Student: What surface does this nanobody cover on its target, the regulator of ribonuclease activity B domain-containing protein?

Target sequence: MTRDYEQFPDDDNGNVLWQMAEDGDDLTELHEIEFSIAFHDQKNAEQCALYLLYQEQKVSLFQDDSVEPNEWVITIFVNMEPEYSDIVDLEQWFASIAEKFQGEYDGWGCMAYVFEEDEEDDLLQ

Starting binder: QLQLVESGGGLVQAGGSMRLSCAASRNIFWFRPGWHRQAPGKQRELVAKIGYRLPRYADSVKGRFTISRDNTKNTVYLQMNSLKVEDTAVYYCAARPGYKKEEYWGQGTQVTVSS

Structure prediction before any mutation:
């Protein structure tokens, strides 16, 4: 498969999307993409989550006590076709929201993709 | 299943530098990798971890160690500078998929810092 650098620019996001396509993923299908925002202050995280709910976003909030100091992490779930420019636009929007509430945008992932690979490694096979 | 294999450990003089590598058997972007270490007679401790983008460090290594990753090579790195004898330990690569609590671990690589 030949890489189109206009569709898959040579940066972190383009490289991930290219790898998904090279692995045979159909990027014209809807994927559940998660975007993460990290906070050191619980109150700020809660207010950010409420704001995102007003913006009709699907969110979760959890405390990550595996780091020091403890972090509060918001995950925003978006069902979308994972096109490069749309990913970048959403990252910019969520980064601006993170800054508004004194959090830090932490990037994106696709968790259903990870779980599907784990299921293919069933020990009974 | 995710397999993690560390490399790059060895003997280094205090004040020196060393880079550890952790090769993953699958695309590392989907996992939140980290480095832990266990010194002789001590409990295993977190050294550094990285989310999808944001690195975090133990206080004892801030300013000296840098975690990074190269998703095109499914590899995560720990650059260790200004090494001290206290940094002597077995270093383990770990990775956690997304928000799951399960962690996958490598077998470790020895780092020995001589005075």

Tutor: It covers strands bearing several acidic side chains, plus neighboring helices and loops. Every structure and outcome here is a computed prediction, not a laboratory measurement. Numbering runs sequentially along each chain, not by an antibody scheme.

Student: Binder Leu54, in CDR2, rests against target Glu104 and Asp106, its backbone hydrogen-bonding to the latter. What does Leu54→Phe do to the strength of the complex?

Tutor: It is predicted to weaken it. The mutant has no reliable placement, so crowding by the larger ring is only a guess.

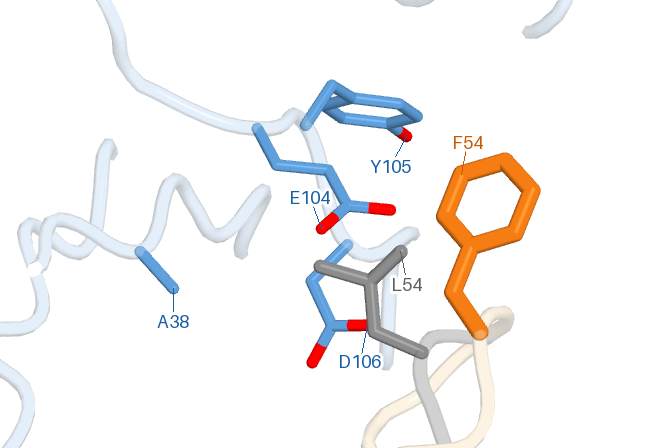
Leu54→Phe, with the old side chain gray, the new one orange, and target Ala38, Glu104, Tyr105 and Asp106 blue. Only one of the repeated predictions is pictured each time, with dashes for its possible hydrogen bonds; a bond that most other predictions lack is treated as absent in the text.

Student: Binder Phe29 touches target Val16, Arg56 forms salt bridges with target Glu71 and Glu104, and Tyr99 has no steady partner. What's the verdict on Phe29→Trp/Arg56→Asn/Tyr99→Lys?

Tutor: Unfavorable: weaker predicted binding, with an uncertain pose. Losing arginine's charge pairing may contribute, but no substitution is isolated.

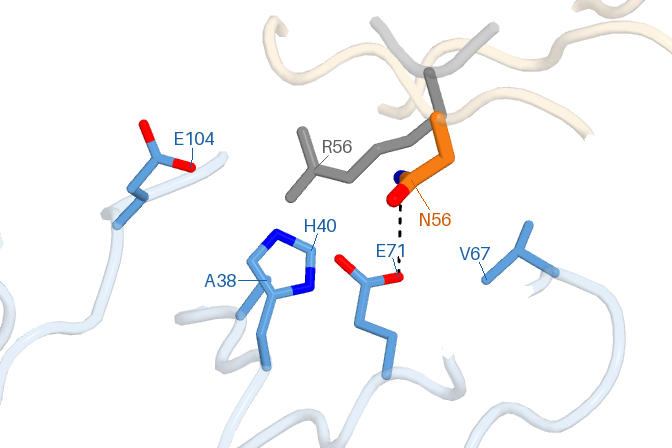
Arg56→Asn beside target Val67, Glu71 and Glu104.

Student: Binder Tyr52 hydrogen-bonds to target Glu34 and lies along Asp106 through Gly109, while binder Gly98 grazes target Met111. How would you describe the impact of Tyr52→Ser/Gly98→Lys/Tyr99→Ala?

Tutor: Negative, by prediction. No dependable pose emerges. Removing two aromatic rings plausibly costs packing, though the lysine could also matter.

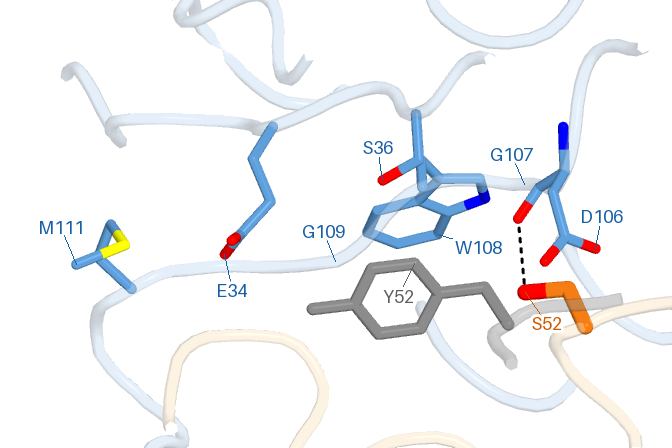
Tyr52→Ser beside target Glu34, Ser36 and Asp106 through Gly109.

Student: Binder Arg32 pairs with target Asp64, and Arg53, next to Tyr52, hydrogen-bonds backbone to backbone with target Asp106. In what direction would Arg32→Lys/Tyr52→Arg/Arg53→Pro move binding?

Tutor: Sharply downward in the prediction, without a trustworthy pose. Proline lacks an amide hydrogen and may disrupt that backbone pairing, but it is one of three suspects.

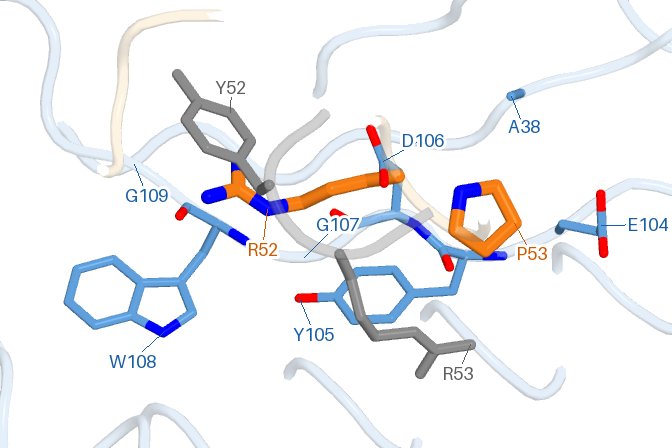
Tyr52→Arg/Arg53→Pro, laid onto the earlier design's pose, beside target Glu104 through Gly109.

Student: Binder Trp30, in CDR1, contacts target Val16, Met20, Gly109, Cys110, Tyr113 and Val114. Is the Trp30→Asn mutant's binding stronger or weaker?

Tutor: Stronger, as modelled, so it replaces the start as the running best. Asn30 sits against target Gly109, Cys110, Met111 and Val114 and hydrogen-bonds to the Cys110 backbone. Satisfying that polar backbone may be worth more than the ring's broad coverage.

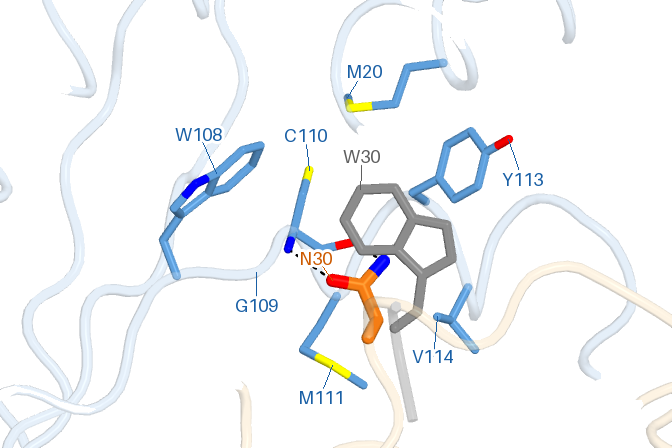
Trp30→Asn beside target Met20, Gly109, Cys110, Met111 and Val114.

Student: Binder Tyr99, in CDR3, now leans on target Phe62 and Val73. Is Tyr99→Ala worth pursuing?

Tutor: No, it is expected to bind worse. Alanine only brushes target Glu34, Phe62 and Thr75, probably too short to fill the ring's place. Binder Arg32 gains a hydrogen bond to target Thr75, but Arg56 loses its bridge to target Glu104.

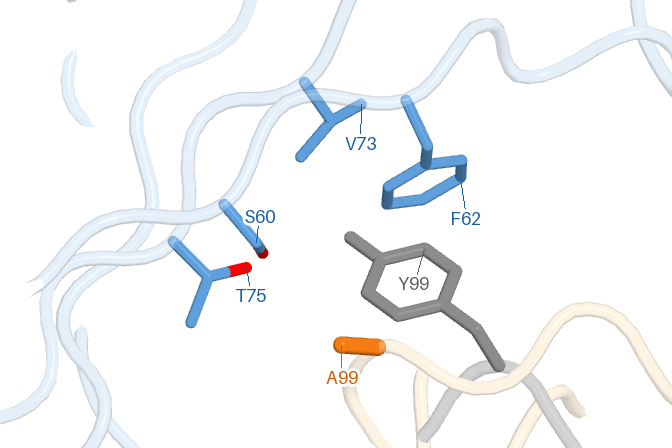
Tyr99→Ala beside target Ser60, Phe62, Val73 and Thr75.

Student: Binder Gly51, in CDR2, scarcely reaches target Asp106. What does Gly51→Phe do to the complex?

Tutor: It weakens it, by prediction. The ring merely skims target Ser36 and Asp106, while binder Phe31, Tyr99 and Lys100 lose contacts. The bulk seems to disturb the fit without finding a pocket.

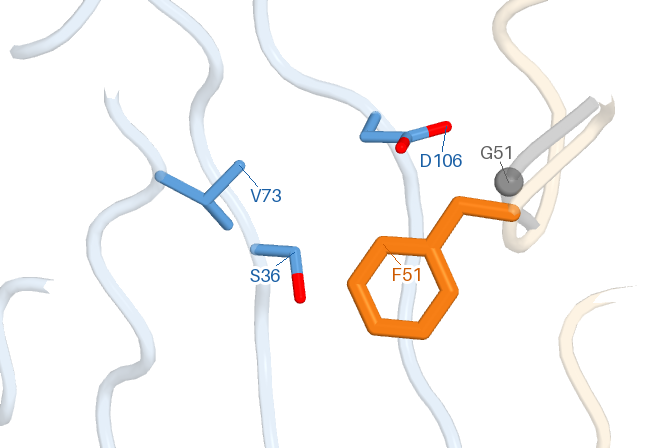
Gly51→Phe beside target Ser36, Val73 and Asp106.

Student: Binder Leu54 currently lies across target Glu104, Tyr105 and Asp106. What's the verdict on Leu54→Lys?

Tutor: Unfavorable: computed binding weakens. Lysine keeps the backbone hydrogen bond and bridges to target Glu104, but covers less of the strand. Binder Arg56 switches from target Glu104 to Asp106, so the new charge may just compete for an existing partner.

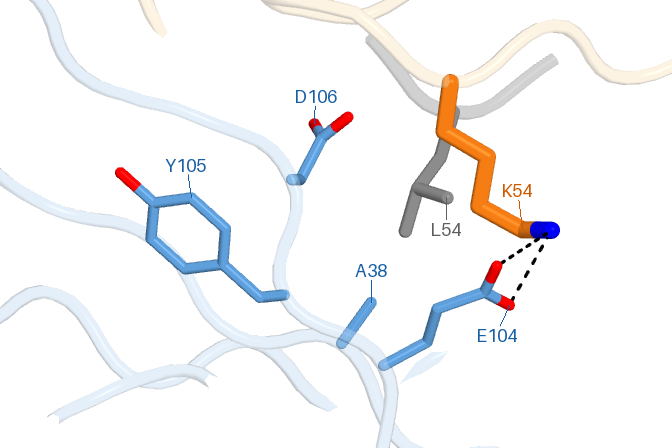
Leu54→Lys beside target Ala38, Glu104, Tyr105 and Asp106.

Student: Binder Arg26, in CDR1, forms salt bridges with target Glu117 and Asp118. What is the impact of Arg26→Lys?

Tutor: Negligible, the prediction suggests, and the running best stays. Lysine retains the bridge to target Asp118; the other apparently adds little.

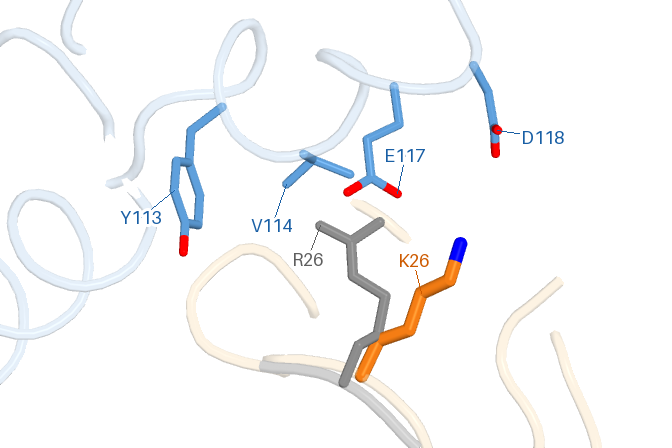
Arg26→Lys beside target Tyr113, Val114, Glu117 and Asp118.

Student: Binder Arg96, in CDR3, makes no lasting target contact. In what direction, if any, would Arg96→Thr move binding?

Tutor: Far upward, as computed, and it joins Asn30 in the running best. Threonine has no steady partner either. Binder Lys49 settles against target Ser66 but loses its bridge to Asp64, and binder Phe31 and Lys100 lose packing. These contacts don't explain the gain.

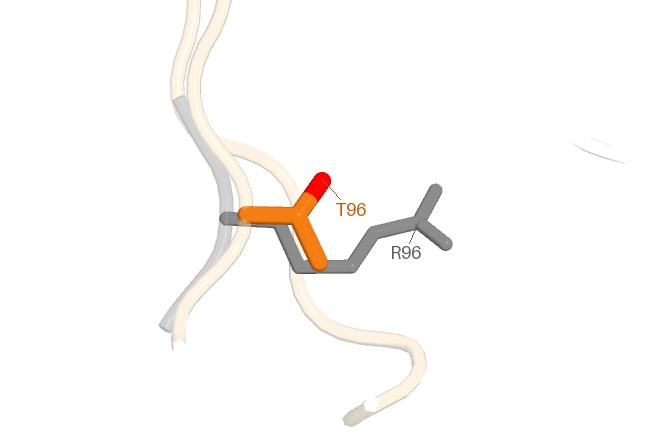
Arg96→Thr, with no target residue close enough to draw.

Student: Binder Arg32 still pairs with target Asp64, Tyr52 hydrogen-bonds to target Glu34, and Lys101 has no regular partner. Is Arg32→Lys/Tyr52→His/Lys101→Leu stronger or weaker?

Tutor: Much weaker, by prediction. Lys32 hardly reaches target Asp64, His52 trades target Glu34 for a hydrogen bond to the Trp108 backbone, and Leu101 stays unengaged. The lost salt bridge is a plausible cause, though not isolated.

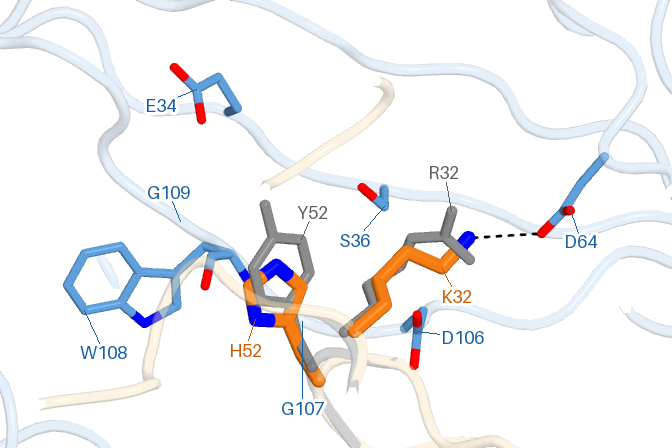
Tyr52→His/Arg32→Lys beside target Glu34, Asp64, Asp106 and Trp108.

Student: Binder Phe29 meets target Val16 and Gly109, and Tyr99 meets target Asp64 and Val73. Is Phe29→Ala/Tyr99→Ser/Lys101→Gly worth pursuing?

Tutor: No, modelled binding is worse. Ala29 keeps only target Val16, while Ser99 hydrogen-bonds to target Glu34 and touches Thr75. The pose shifts, and binder Lys49 replaces Arg32 on target Asp64. Perhaps the rings help hold the binder's orientation.

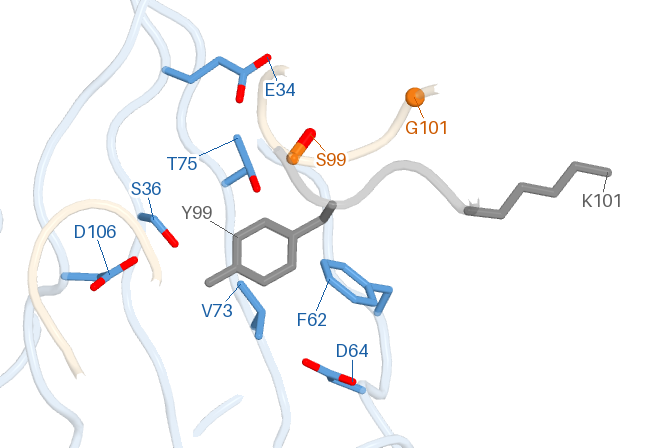
Tyr99→Ser/Lys101→Gly beside target Glu34, Phe62, Asp64, Val73 and Thr75.

Student: With binder Phe29 against target Val16 and Gly109, what does Phe29→Pro alone do?

Tutor: It greatly weakens the predicted complex. Proline retains target Val16 but not Gly109, and binder Arg32 again gives up its salt bridge. Either the missing ring or a constrained CDR1 backbone could be responsible.

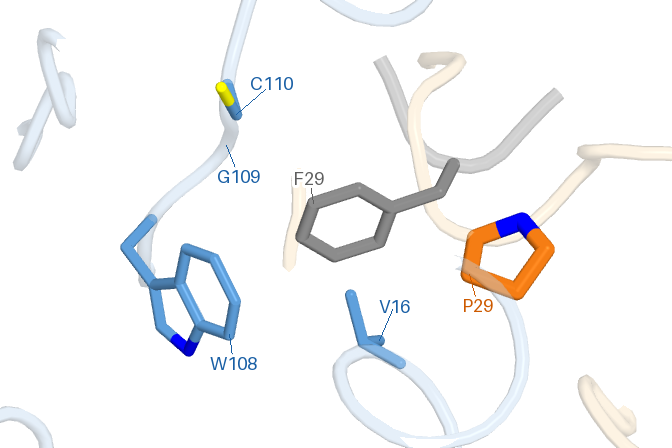
Phe29→Pro beside target Val16, Trp108, Gly109 and Cys110.

Student: Binder Arg26 now only grazes target Val114, Tyr52 still bonds to target Glu34, and Arg53 holds target Asp106. What's the verdict on Arg26→Lys/Tyr52→His/Arg53→Lys?

Tutor: Favorable: stronger predicted binding, so all three enter the running best. His52 hydrogen-bonds to the target's Trp108 backbone. Lys53 keeps the backbone pairing and adds contact with target Tyr105 and Gly107, while Lys26 has no steady partner. Binder Tyr99 also reaches target Ser36 and Asp106. A closer fit along the strand may explain it, though no substitution earns sole credit. Since His52 is acceptable here, its earlier companions, Lys32 and Leu101, look more suspect.

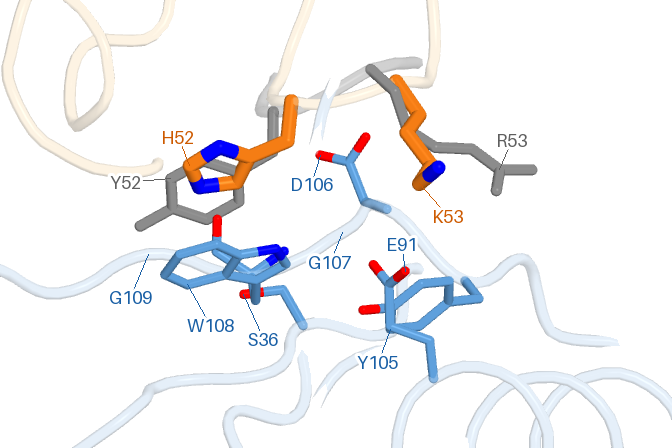
Tyr52→His/Arg53→Lys beside target Ser36 and Tyr105 through Gly109.

Student: Binder Phe29 now touches target Val16, Trp108 and Gly109; His52 follows target Asp106 through Trp108; and Tyr99 contacts target Ser36, Phe62, Asp64, Val73 and Asp106. What is the impact of Phe29→Val/His52→Tyr/Tyr99→Ala?

Tutor: Strongly negative, as modelled. Val29 keeps only target Val16, Tyr52 lacks the hydrogen bond to target Trp108, and Ala99 makes only glancing contacts. The pose moves and binder Arg32 loses its bridge, possibly because several supports disappear together.

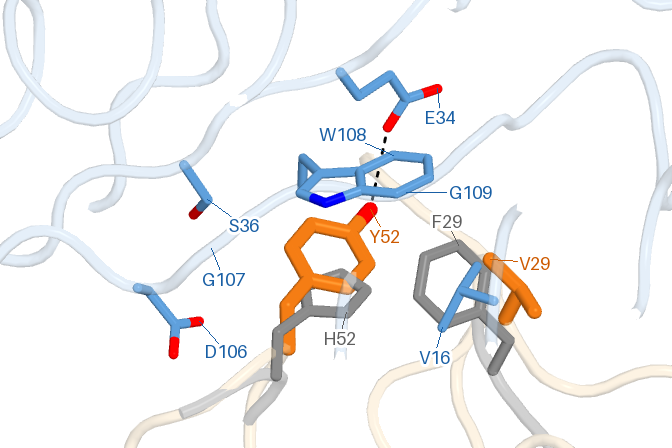
His52→Tyr/Phe29→Val beside target Val16, Ser36 and Asp106 through Gly109.

Student: Besides that packing, binder Tyr99 hydrogen-bonds to target Asp106. In what direction would Tyr99→Ala alone move binding now?

Tutor: Far downward, by prediction. Alanine retains just target Phe62, and the binder shifts. The penalty exceeds that of the same substitution earlier, probably because tyrosine now does more at the interface.

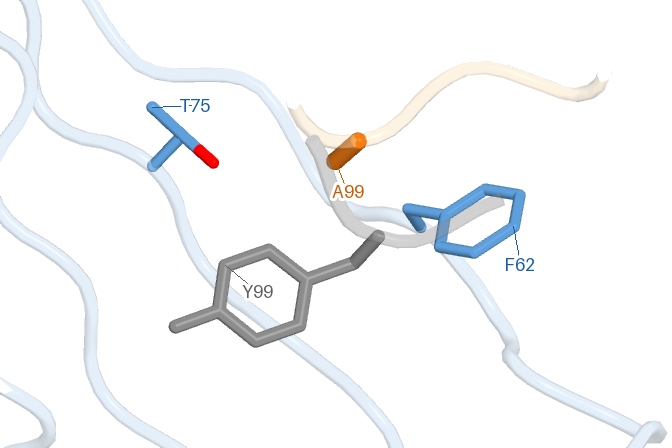
Tyr99→Ala, with the old binder laid onto the new pose, beside target Phe62 and Thr75.

Student: Which design is best overall?

Tutor: The one carrying Arg26→Lys/Trp30→Asn/Tyr52→His/Arg53→Lys/Arg96→Thr. It is predicted to bind far better than the start, with a confidently modelled interface.

Its sequence: QLQLVESGGGLVQAGGSMRLSCAASKNIFNFRPGWHRQAPGKQRELVAKIGHKLPRYADSVKGRFTISRDNTKNTVYLQMNSLKVEDTAVYYCAATPGYKKEEYWGQGTQVTVSS

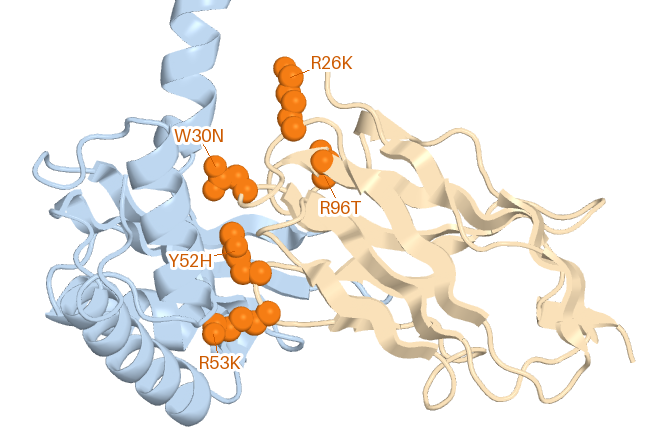
The whole final complex, with the target pale blue, the binder pale orange, and side chains that differ from the start as orange spheres.

Student: What does this target want from a binder?

Tutor: The predictions favor a CDR2 whose backbone hydrogen-bonds to target Asp106, with binder His52 and Lys53, introduced together, beside Leu54. They favor keeping the binder's aromatic rings: Phe29 against target Val16, Trp108 and Gly109, and Tyr99 against target Phe62 and Val73 while bonding to Asp106. At binder position 30, small, polar asparagine is preferred to tryptophan. Binder Arg32 and Arg56 complement target Asp64, Glu71 and Glu104, although neither is changed alone. Threonine is strongly favored over arginine at binder position 96, despite having no steady contact.

In the binder, the predictions argue against phenylalanine at 51, phenylalanine or lysine at 54, proline at 29 and possibly 53, and trimming Tyr99. Even on this acidic surface, extra positive charge is not automatically favored.